# Mutating a nanobody against the UPF0235 protein K1000chlam4_01067

The target was K1000chlam4_01067, a UPF0235 protein from Chlamydiota, or possibly one domain of it. Its site brought together residues from strands, helices and loops, including a stretch near the C-terminus.

Target sequence: MLRQTDQGIILSIKVIPKASQNKIVGWEEEFLKIRVAAPPDKGAANRELIRFLARELEIPQREVIILKGETSRKKEILLPTYIAQKIP

Starting nanobody (VHH): EVQLVESGGGLVQAGGSLGLSCSASGLTLIFAITGWYRQAPGKQREFVARIRVFGSTYYADTVKGRFTISRDNAKNTVYLQMNSLKPEDTAVYYCSSARIRSPPYWGQGTLVTVSS

Predicted starting complex, target first:
């Protein structure tokens, strides 16, 4: 699920760790499924997830914030509002 | 290297339907702004449809209600479903995609011919 808030855009994701490569799989209900190329250690998976999303969106890593689910495969990610802005 | 490859063009009768595909490599389309543009012989390239990061869509007035842009994230492919085609829709159709802060990449184009 993607929703706008006063603080930015919240993206609901489901992480699949231990993948051979980082990949956006697609939507499953309200969750964007993302394969993450990291060991099962949740700290490593979170760091790689942030790096991957930041690279894909061309935004600084510091602007990709895990709001909820730090230790869970189901996470809420805060993203800056400008990524949803209309571009001509 | 980023590549965008259009397919699905061809000859179709007026009133018919045709689906175009744009497959991407080197670029994840869900995090990009991807669209379709077209150029008829002797005319300037014009906007047709756009799908933005996370799925919002926009259409040129000339195609609203007839064309639908969509994306399959697993296949990293954007589609343009064209219904109720008119001879005026005859053009080379180009896929274009860009990350938020980058200039767009362009495909080679696919020809759509609508006969009366």
């Amino acid at each position: 699920m993607l929703r706008q808030t006063d603080q930015g855009i919240i993206l609901s994701i489901k992480v699949i760790p231990k993948a051979s490569q980082n990949k956006i799989v697609g939507w499953e209900e309200e969750f964007l499924k993302i394969r993450v190329a990291a060991p099962p250690d949740k700290g490593a998976a979170n760091r790689e997830l942030i790096r991957f999303l930041a690279r894909e969106l061309e935004i600084p890593q510091r602007e990709v914030i895990i709001l909820k689910g730090e230790t869970s495969r189901k996470k809420e990610i805060l993203l800056p509002t400008y990524i949803a802005q209309k571009i001509p | 290297e980023v590549q965008l490859v259009e397919s699905g063009g061809g000859l179709v009768q007026a009133g018919g339907s045709l689906g175009l595909s744009c497959s991407a490599s080197g670029l994840t389309l869900i995090f990009a702004i991807t669209g379709w543009y077209r150029q008829a012989p002797g005319k300037q390239r014009e906007f047709v449809a756009r799908i933005r990061v996370f799925g919002s869509t926009y259409y040129a007035d000339t195609v609203k209600g007839r064309f639908t842009i969509s994306r399959d994230n697993a296949k990293n492919t954007v589609y343009l479903q064209m219904n109720s085609l008119k001879p005026e829709d005859t053009a080379v159709y180009y896929c274009s995609s860009a990350r938020i802060r980058s200039p767009p990449y362009w495909g080679q184009g696919t020809l759509v011919t609508v006969s009366s």

Numbering ran sequentially along each chain, not by an antibody scheme. All structures and binding effects described here were computed, not measured. Each variant was built on and compared with the parent, the best design up to that point.

## R52→E and F54→I

The first variant carried R52→E and F54→I in CDR2. The starting nanobody could not be placed reliably, so the old residues had no assignable contacts. The pair was expected to enhance affinity, and the variant became the parent. It adopted a defined pose, with I54 against target I9 and A84, and E52 just grazing A84 and Q85. Isoleucine plausibly suited that small nonpolar patch, but neither mutation could be credited alone.

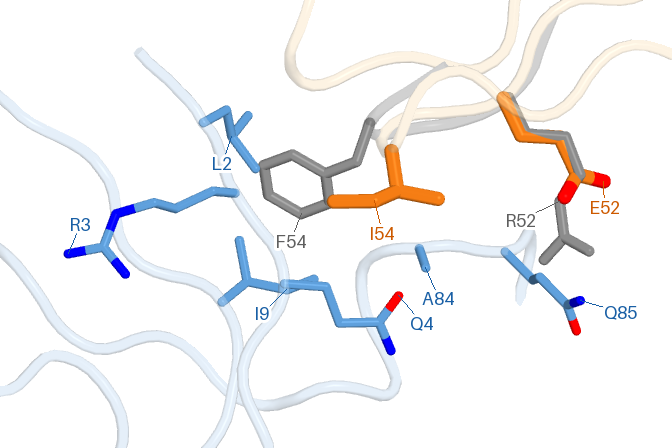
R52→E and F54→I near target I9, A84 and Q85, with the old binder laid onto the new pose, old side chains gray, new ones orange and target residues blue. In every panel, a dashed line is a polar contact in that particular model; the discussion ignores those that don't recur across predictions.

## V53→P

V53→P replaced a CDR2 valine that rested on target I83. The variant was a poorer predicted binder and had no dependable pose. Proline restricts the backbone and lacks an amide hydrogen, so it may have distorted the loop beside I54.

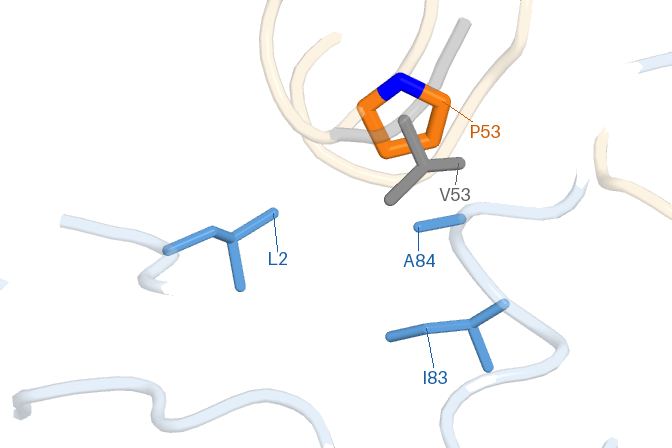
V53→P with target L2, I83 and A84.

## I30→V and F31→G

In CDR1, I30→V shortened a side chain lying on target L2 and W27, while F31→G removed a ring that met target L11, I24, L53, E56 and L57. The predicted effect was strongly negative, and the pose became uncertain. Emptying the largely hydrophobic pocket around the ring seemed the likelier cause, although the mutations were not separated.

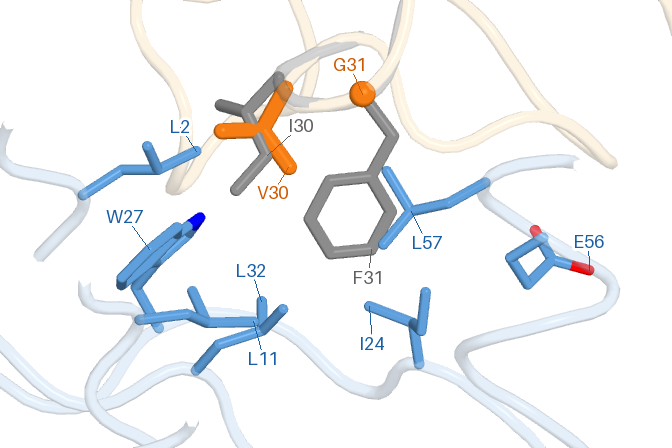
I30→V and F31→G, laid onto the parent's pose, near target L2, L11, I24, W27 and L57.

## F31→W

F31→W put a larger aromatic where phenylalanine sat among target L11, I24, L53, E56 and L57. This was predicted to be severely damaging, leaving no reliable placement. The pocket probably could not accommodate the indole, which suggested that shape mattered as well as hydrophobicity.

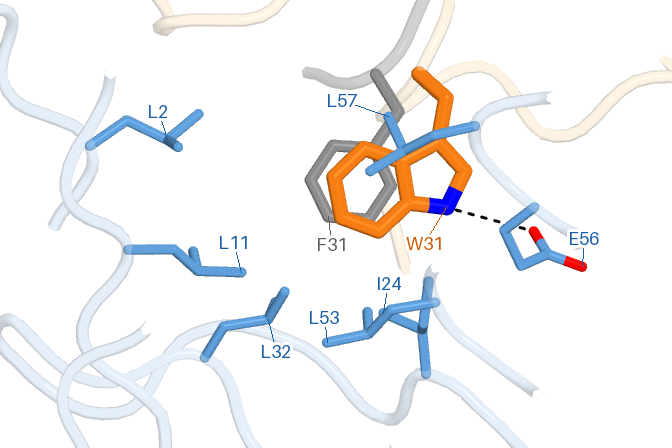
F31→W with target L11, I24, L32, L53 and L57.

## I33→F

I33→F changed a CDR1 residue that touched target Q85 and K86. The variant was superior by the score and became the parent. The ring kept those contacts and reached A84, while binder I100 gained packing and a backbone hydrogen bond with target K86. A broad, flat side chain may have covered this stretch better and helped seat CDR3 alongside it.

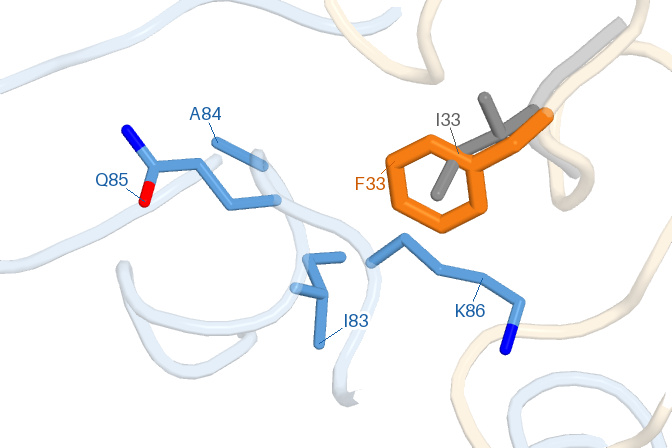
I33→F with target A84, Q85 and K86.

## R99→L

In CDR3, R99→L replaced an arginine that hydrogen-bonded to the backbone of target E56 and leaned on E58. It was expected to reduce affinity sharply. Leucine packed against target L57 and E58 but could not make the hydrogen bond, and binder I100 lost its backbone bonds to target K86 and I87. The branched side chain apparently pulled the loop out of register.

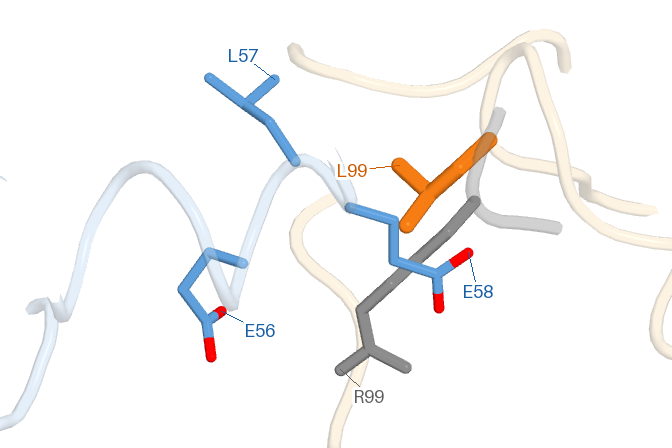
R99→L with target E56, L57 and E58.

## F33→E

F33→E introduced an acid in place of the ring covering target A84, Q85 and K86. The variant was a far poorer predicted binder. Glutamate only brushed K86, and binder I100 lost its hold on that lysine, although binder R99 gained a salt bridge to target E58. Despite the nearby positive charge, this position seemed to need packing surface.

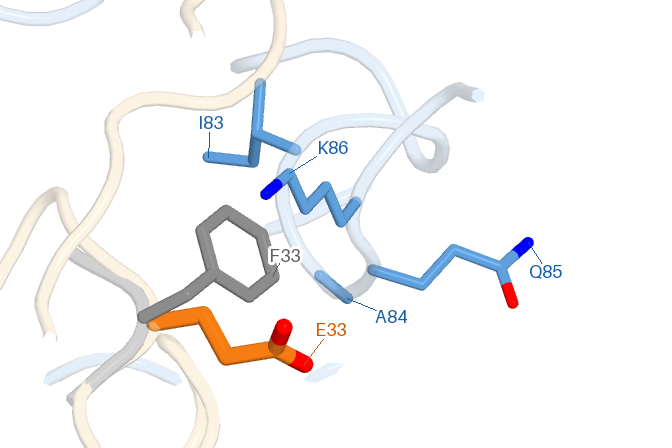
F33→E with target A84, Q85 and K86.

## I100→T

Binder I100 lay against target Y82, I83, Q85, K86 and I87, with its backbone hydrogen-bonded to the last two. For I100→T, the predicted effect was negative. Threonine kept the I87 backbone pairing and bonded to the backbone of Y82 and Q85, but the packing disappeared, as did the bonds from binder R101 to target E58. The new polar contacts probably did not repay the lost hydrophobic burial.

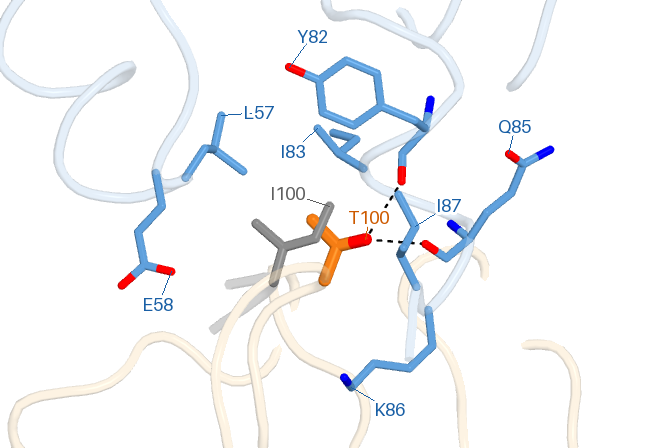
I100→T with target Y82, I83, Q85, K86 and I87.

## R99→G

R99→G removed the side chain that reached the backbone of target E56 and packed on E58. The variant was inferior by the score. New backbone bonds linked G99 to target K86 and binder I100 to target E58, but I100 no longer packed on K86, and binder F31 left target L32. Glycine cost less than leucine had, perhaps because it let the loop rearrange, yet neither replaced arginine's long polar reach.

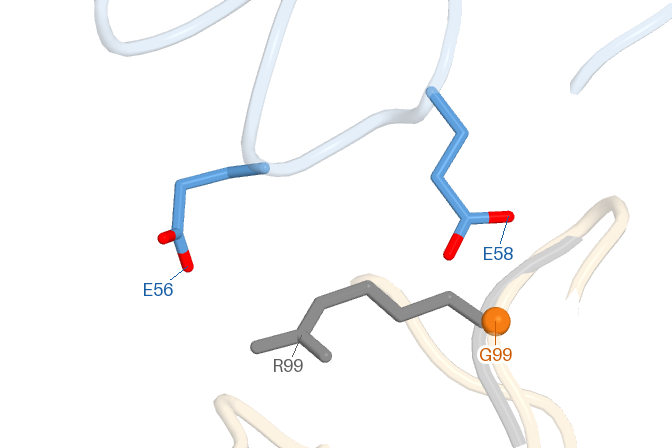
R99→G with target E56 and E58.

## F33→I and R99→G

This variant combined F33→I, at the contact with target A84, Q85 and K86, with R99→G, at the contact with target E56 and E58. Together they were predicted to be highly damaging, and no trustworthy pose remained. Each residue had been compatible with a pose in earlier designs, so weakening both loops at once was probably too much.

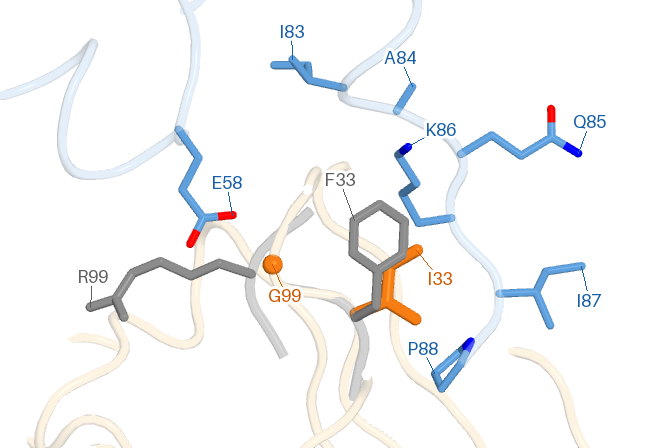
F33→I and R99→G with target E58, A84, Q85 and K86.

## T28→M

T28→M lengthened a CDR1 residue resting on target I24. The mutation was predicted to be tolerated, with essentially no change, and was not kept. Methionine touched the same isoleucine, and binder R99 gained a salt bridge to target E56. The extra length apparently found nothing more to bury.

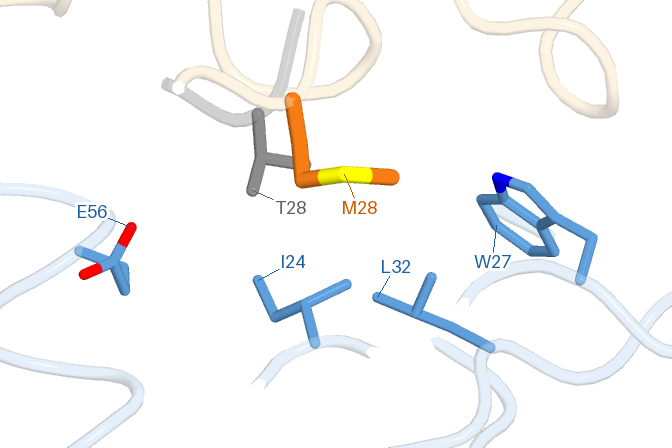
T28→M with target I24, W27, L32 and E56.

## I30→L

I30→L moved the branch point of the side chain touching target L2 and W27. It was predicted to be advantageous and was carried forward. Leucine kept both contacts and also reached target L32. Since the two residues are isomers, the gain probably came from a closer fit to this hydrophobic strand surface.

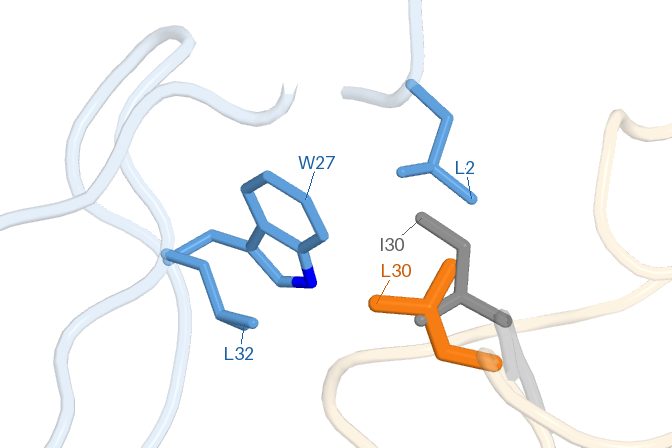
I30→L with target L2, W27 and L32.

## S102→D

In CDR3, S102 hydrogen-bonded to target E58 through both side chain and backbone, and to K86 through its backbone. S102→D was expected to reduce affinity greatly. Only the K86 bond survived, and the new carboxylate sat close to that of E58. Repulsion likely displaced the loop, since binder A98 and I100 also lost their packing on target K86.

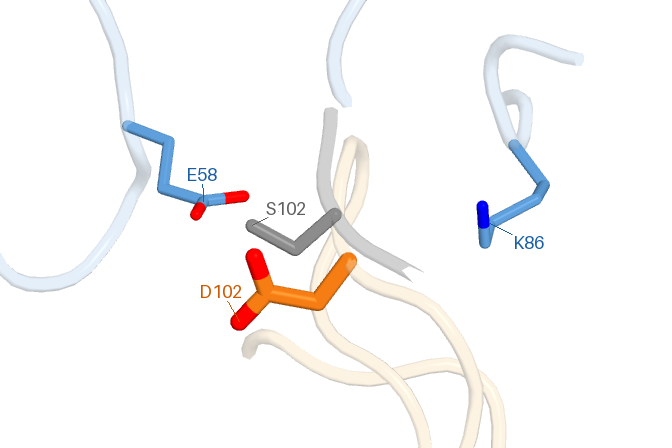
S102→D with target E58 and K86.

## I100→Y

I100→Y placed a phenol where isoleucine contacted target E58, Y82, I83, Q85, K86 and I87. The variant was markedly inferior by the score. Tyrosine packed only on Y82 and I83, the backbone bonds to K86 and I87 were gone, and binder R50 came close to the similarly charged target K86. The ring was probably too bulky to let the two backbones meet.

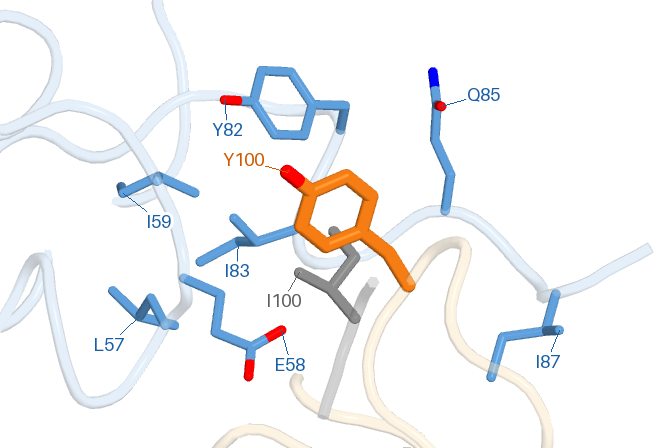
I100→Y with target E58, Y82, I83, Q85 and I87.

## F31→Q

F31→Q offered a polar amide in place of the ring amid target L11, I24, L53, E56 and L57. The predicted effect was heavily negative, with no credible pose. Glutamine would be costly to bury among these mostly aliphatic residues. Together with the glycine and tryptophan variants, this suggested a pocket selective for both size and nonpolar character.

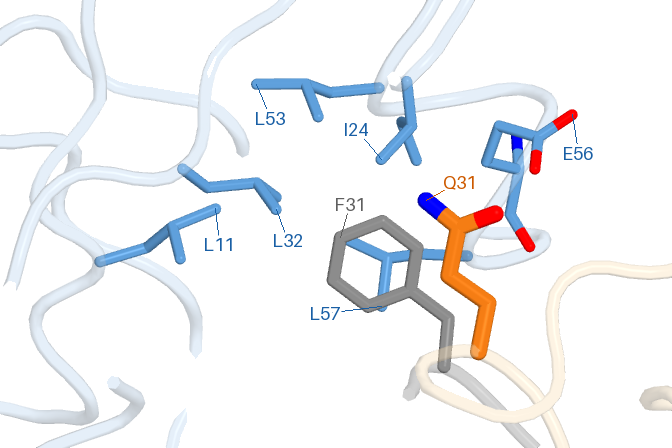
F31→Q, laid onto the parent's pose, with target L11, I24, L32, L53 and L57.

## V53→I and I100→L

V53→I enlarged a residue that by now only skimmed target L2 and I83. I100→L reshaped the one lying against target E58, Y82, I83 and Q85 through I87. The variant was a better predicted binder and became the parent. I53 added a faint contact with target L57, while L100 packed on Y82, I83 and I87 and preserved the backbone bonds to K86 and I87. These contacts did not clearly explain the gain, and neither mutation was tested alone.

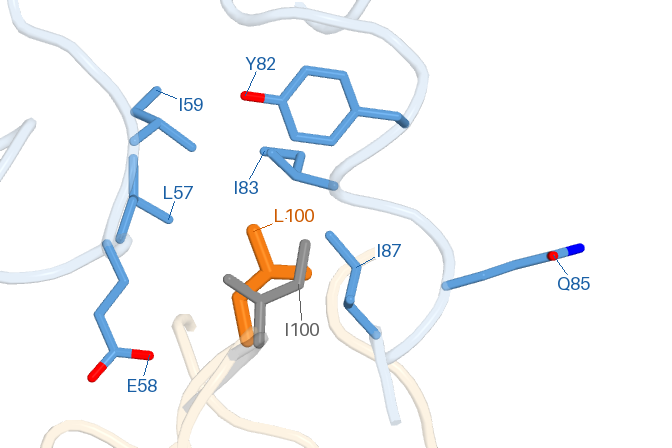
I100→L with target Y82, I83, Q85 and I87.

## S56→K and A98→S

S56→K altered a CDR2 residue with no persistent target contact, and A98→S a CDR3 residue touching target K86. The predicted effect was neutral, so the parent stayed. Binder K56 still found no steady partner, S98 still touched K86, and binder I53 settled more firmly on target I83. Both mutations seemed to leave the main interface undisturbed.

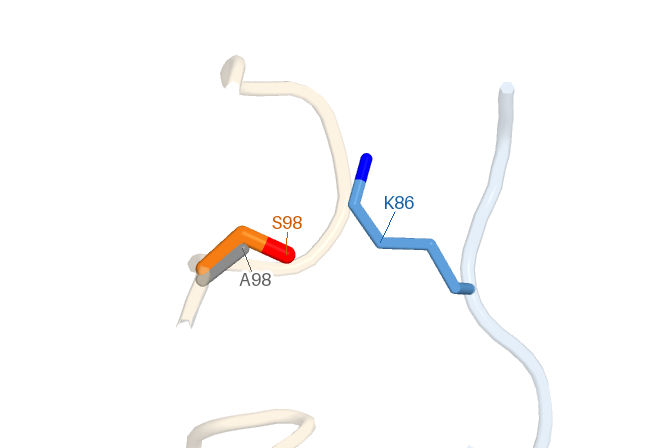
A98→S with target K86.

## L100→R

L100→R put a charge where leucine packed on target Y82, I83 and I87. The variant was a poorer predicted binder. Arginine retained that packing and the backbone bonds, touched target Q85 and bonded to the backbone of E58, while binder R101 lost its own bond to that backbone. Framework N73 and A74 also gained contacts with target W27. The cost of partly burying a charge may have outweighed these additions.

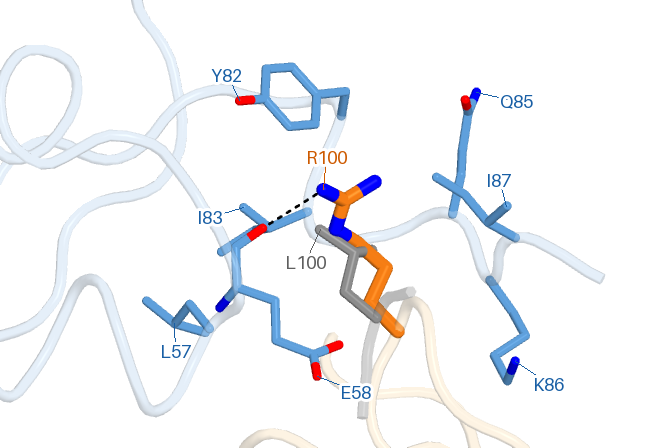
L100→R with target E58, Y82, I83, Q85 and I87.

## F33→Y and E52→R

F33→Y added a hydroxyl to the ring on target A84, Q85 and K86, and E52→R restored the original arginine where glutamate grazed A84 and Q85. The pair was expected to reduce affinity substantially. Y33 bonded to the backbone of target I83 but kept only the K86 packing, and R52 lightly touched A84, K86 and I87. Binder L100 lost its I83 contact and I87 backbone pairing. Either the hydroxyl or a positive charge near K86 could have shifted the fit.

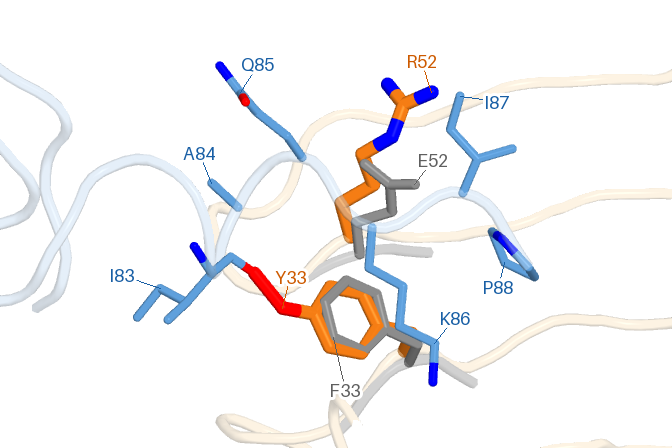
F33→Y and E52→R with target I83, A84, Q85, K86 and I87.

## The resulting nanobody

The best design overall was the V53→I and I100→L variant, which also carried I30→L, I33→F, R52→E and F54→I. It was a far better predicted binder than the start, with a confidently modelled interface.

Final sequence: EVQLVESGGGLVQAGGSLGLSCSASGLTLLFAFTGWYRQAPGKQREFVARIEIIGSTYYADTVKGRFTISRDNAKNTVYLQMNSLKPEDTAVYYCSSARLRSPPYWGQGTLVTVSS

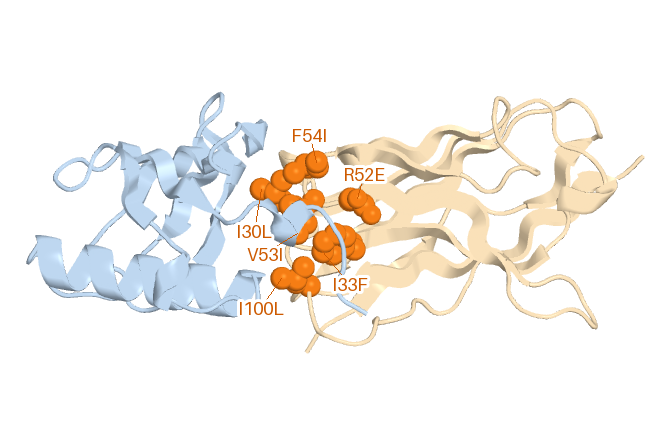
The final complex, with the target pale blue, the binder pale orange and side chains that differ from the start as orange spheres.

## What the target wanted from a binder

The predictions favored a hydrophobic CDR1. It needed phenylalanine at 31 for the pocket lined by target L11, I24, L32, L53 and L57, leucine at 30 against target L2 and W27, and phenylalanine at 33 over target A84 to K86. In CDR2 they favored E52 and I54 as a pair, with I54 on target I9 and A84, and a branched aliphatic residue at 53.

In CDR3, the preferred arrangement was a medium aliphatic side chain at 100, packed on target Y82, I83 and I87, with its backbone bonded to K86 and I87. Around it, binder R99 lay against target E58, R101 hydrogen-bonded to E58 and Y82, and S102 bridged E58 and K86.

The models argued against resizing the ring at 31 or making it polar, and against proline at 53, acids at 33 or 102, leucine or glycine at 99, and polar, charged or bulky aromatic residues at 100. Positions 28, 56 and 98 accepted the mutations tried without predicted benefit. Extra hydrogen bonds or salt bridges did not rescue variants that gave up close packing or the CDR3 backbone pairing.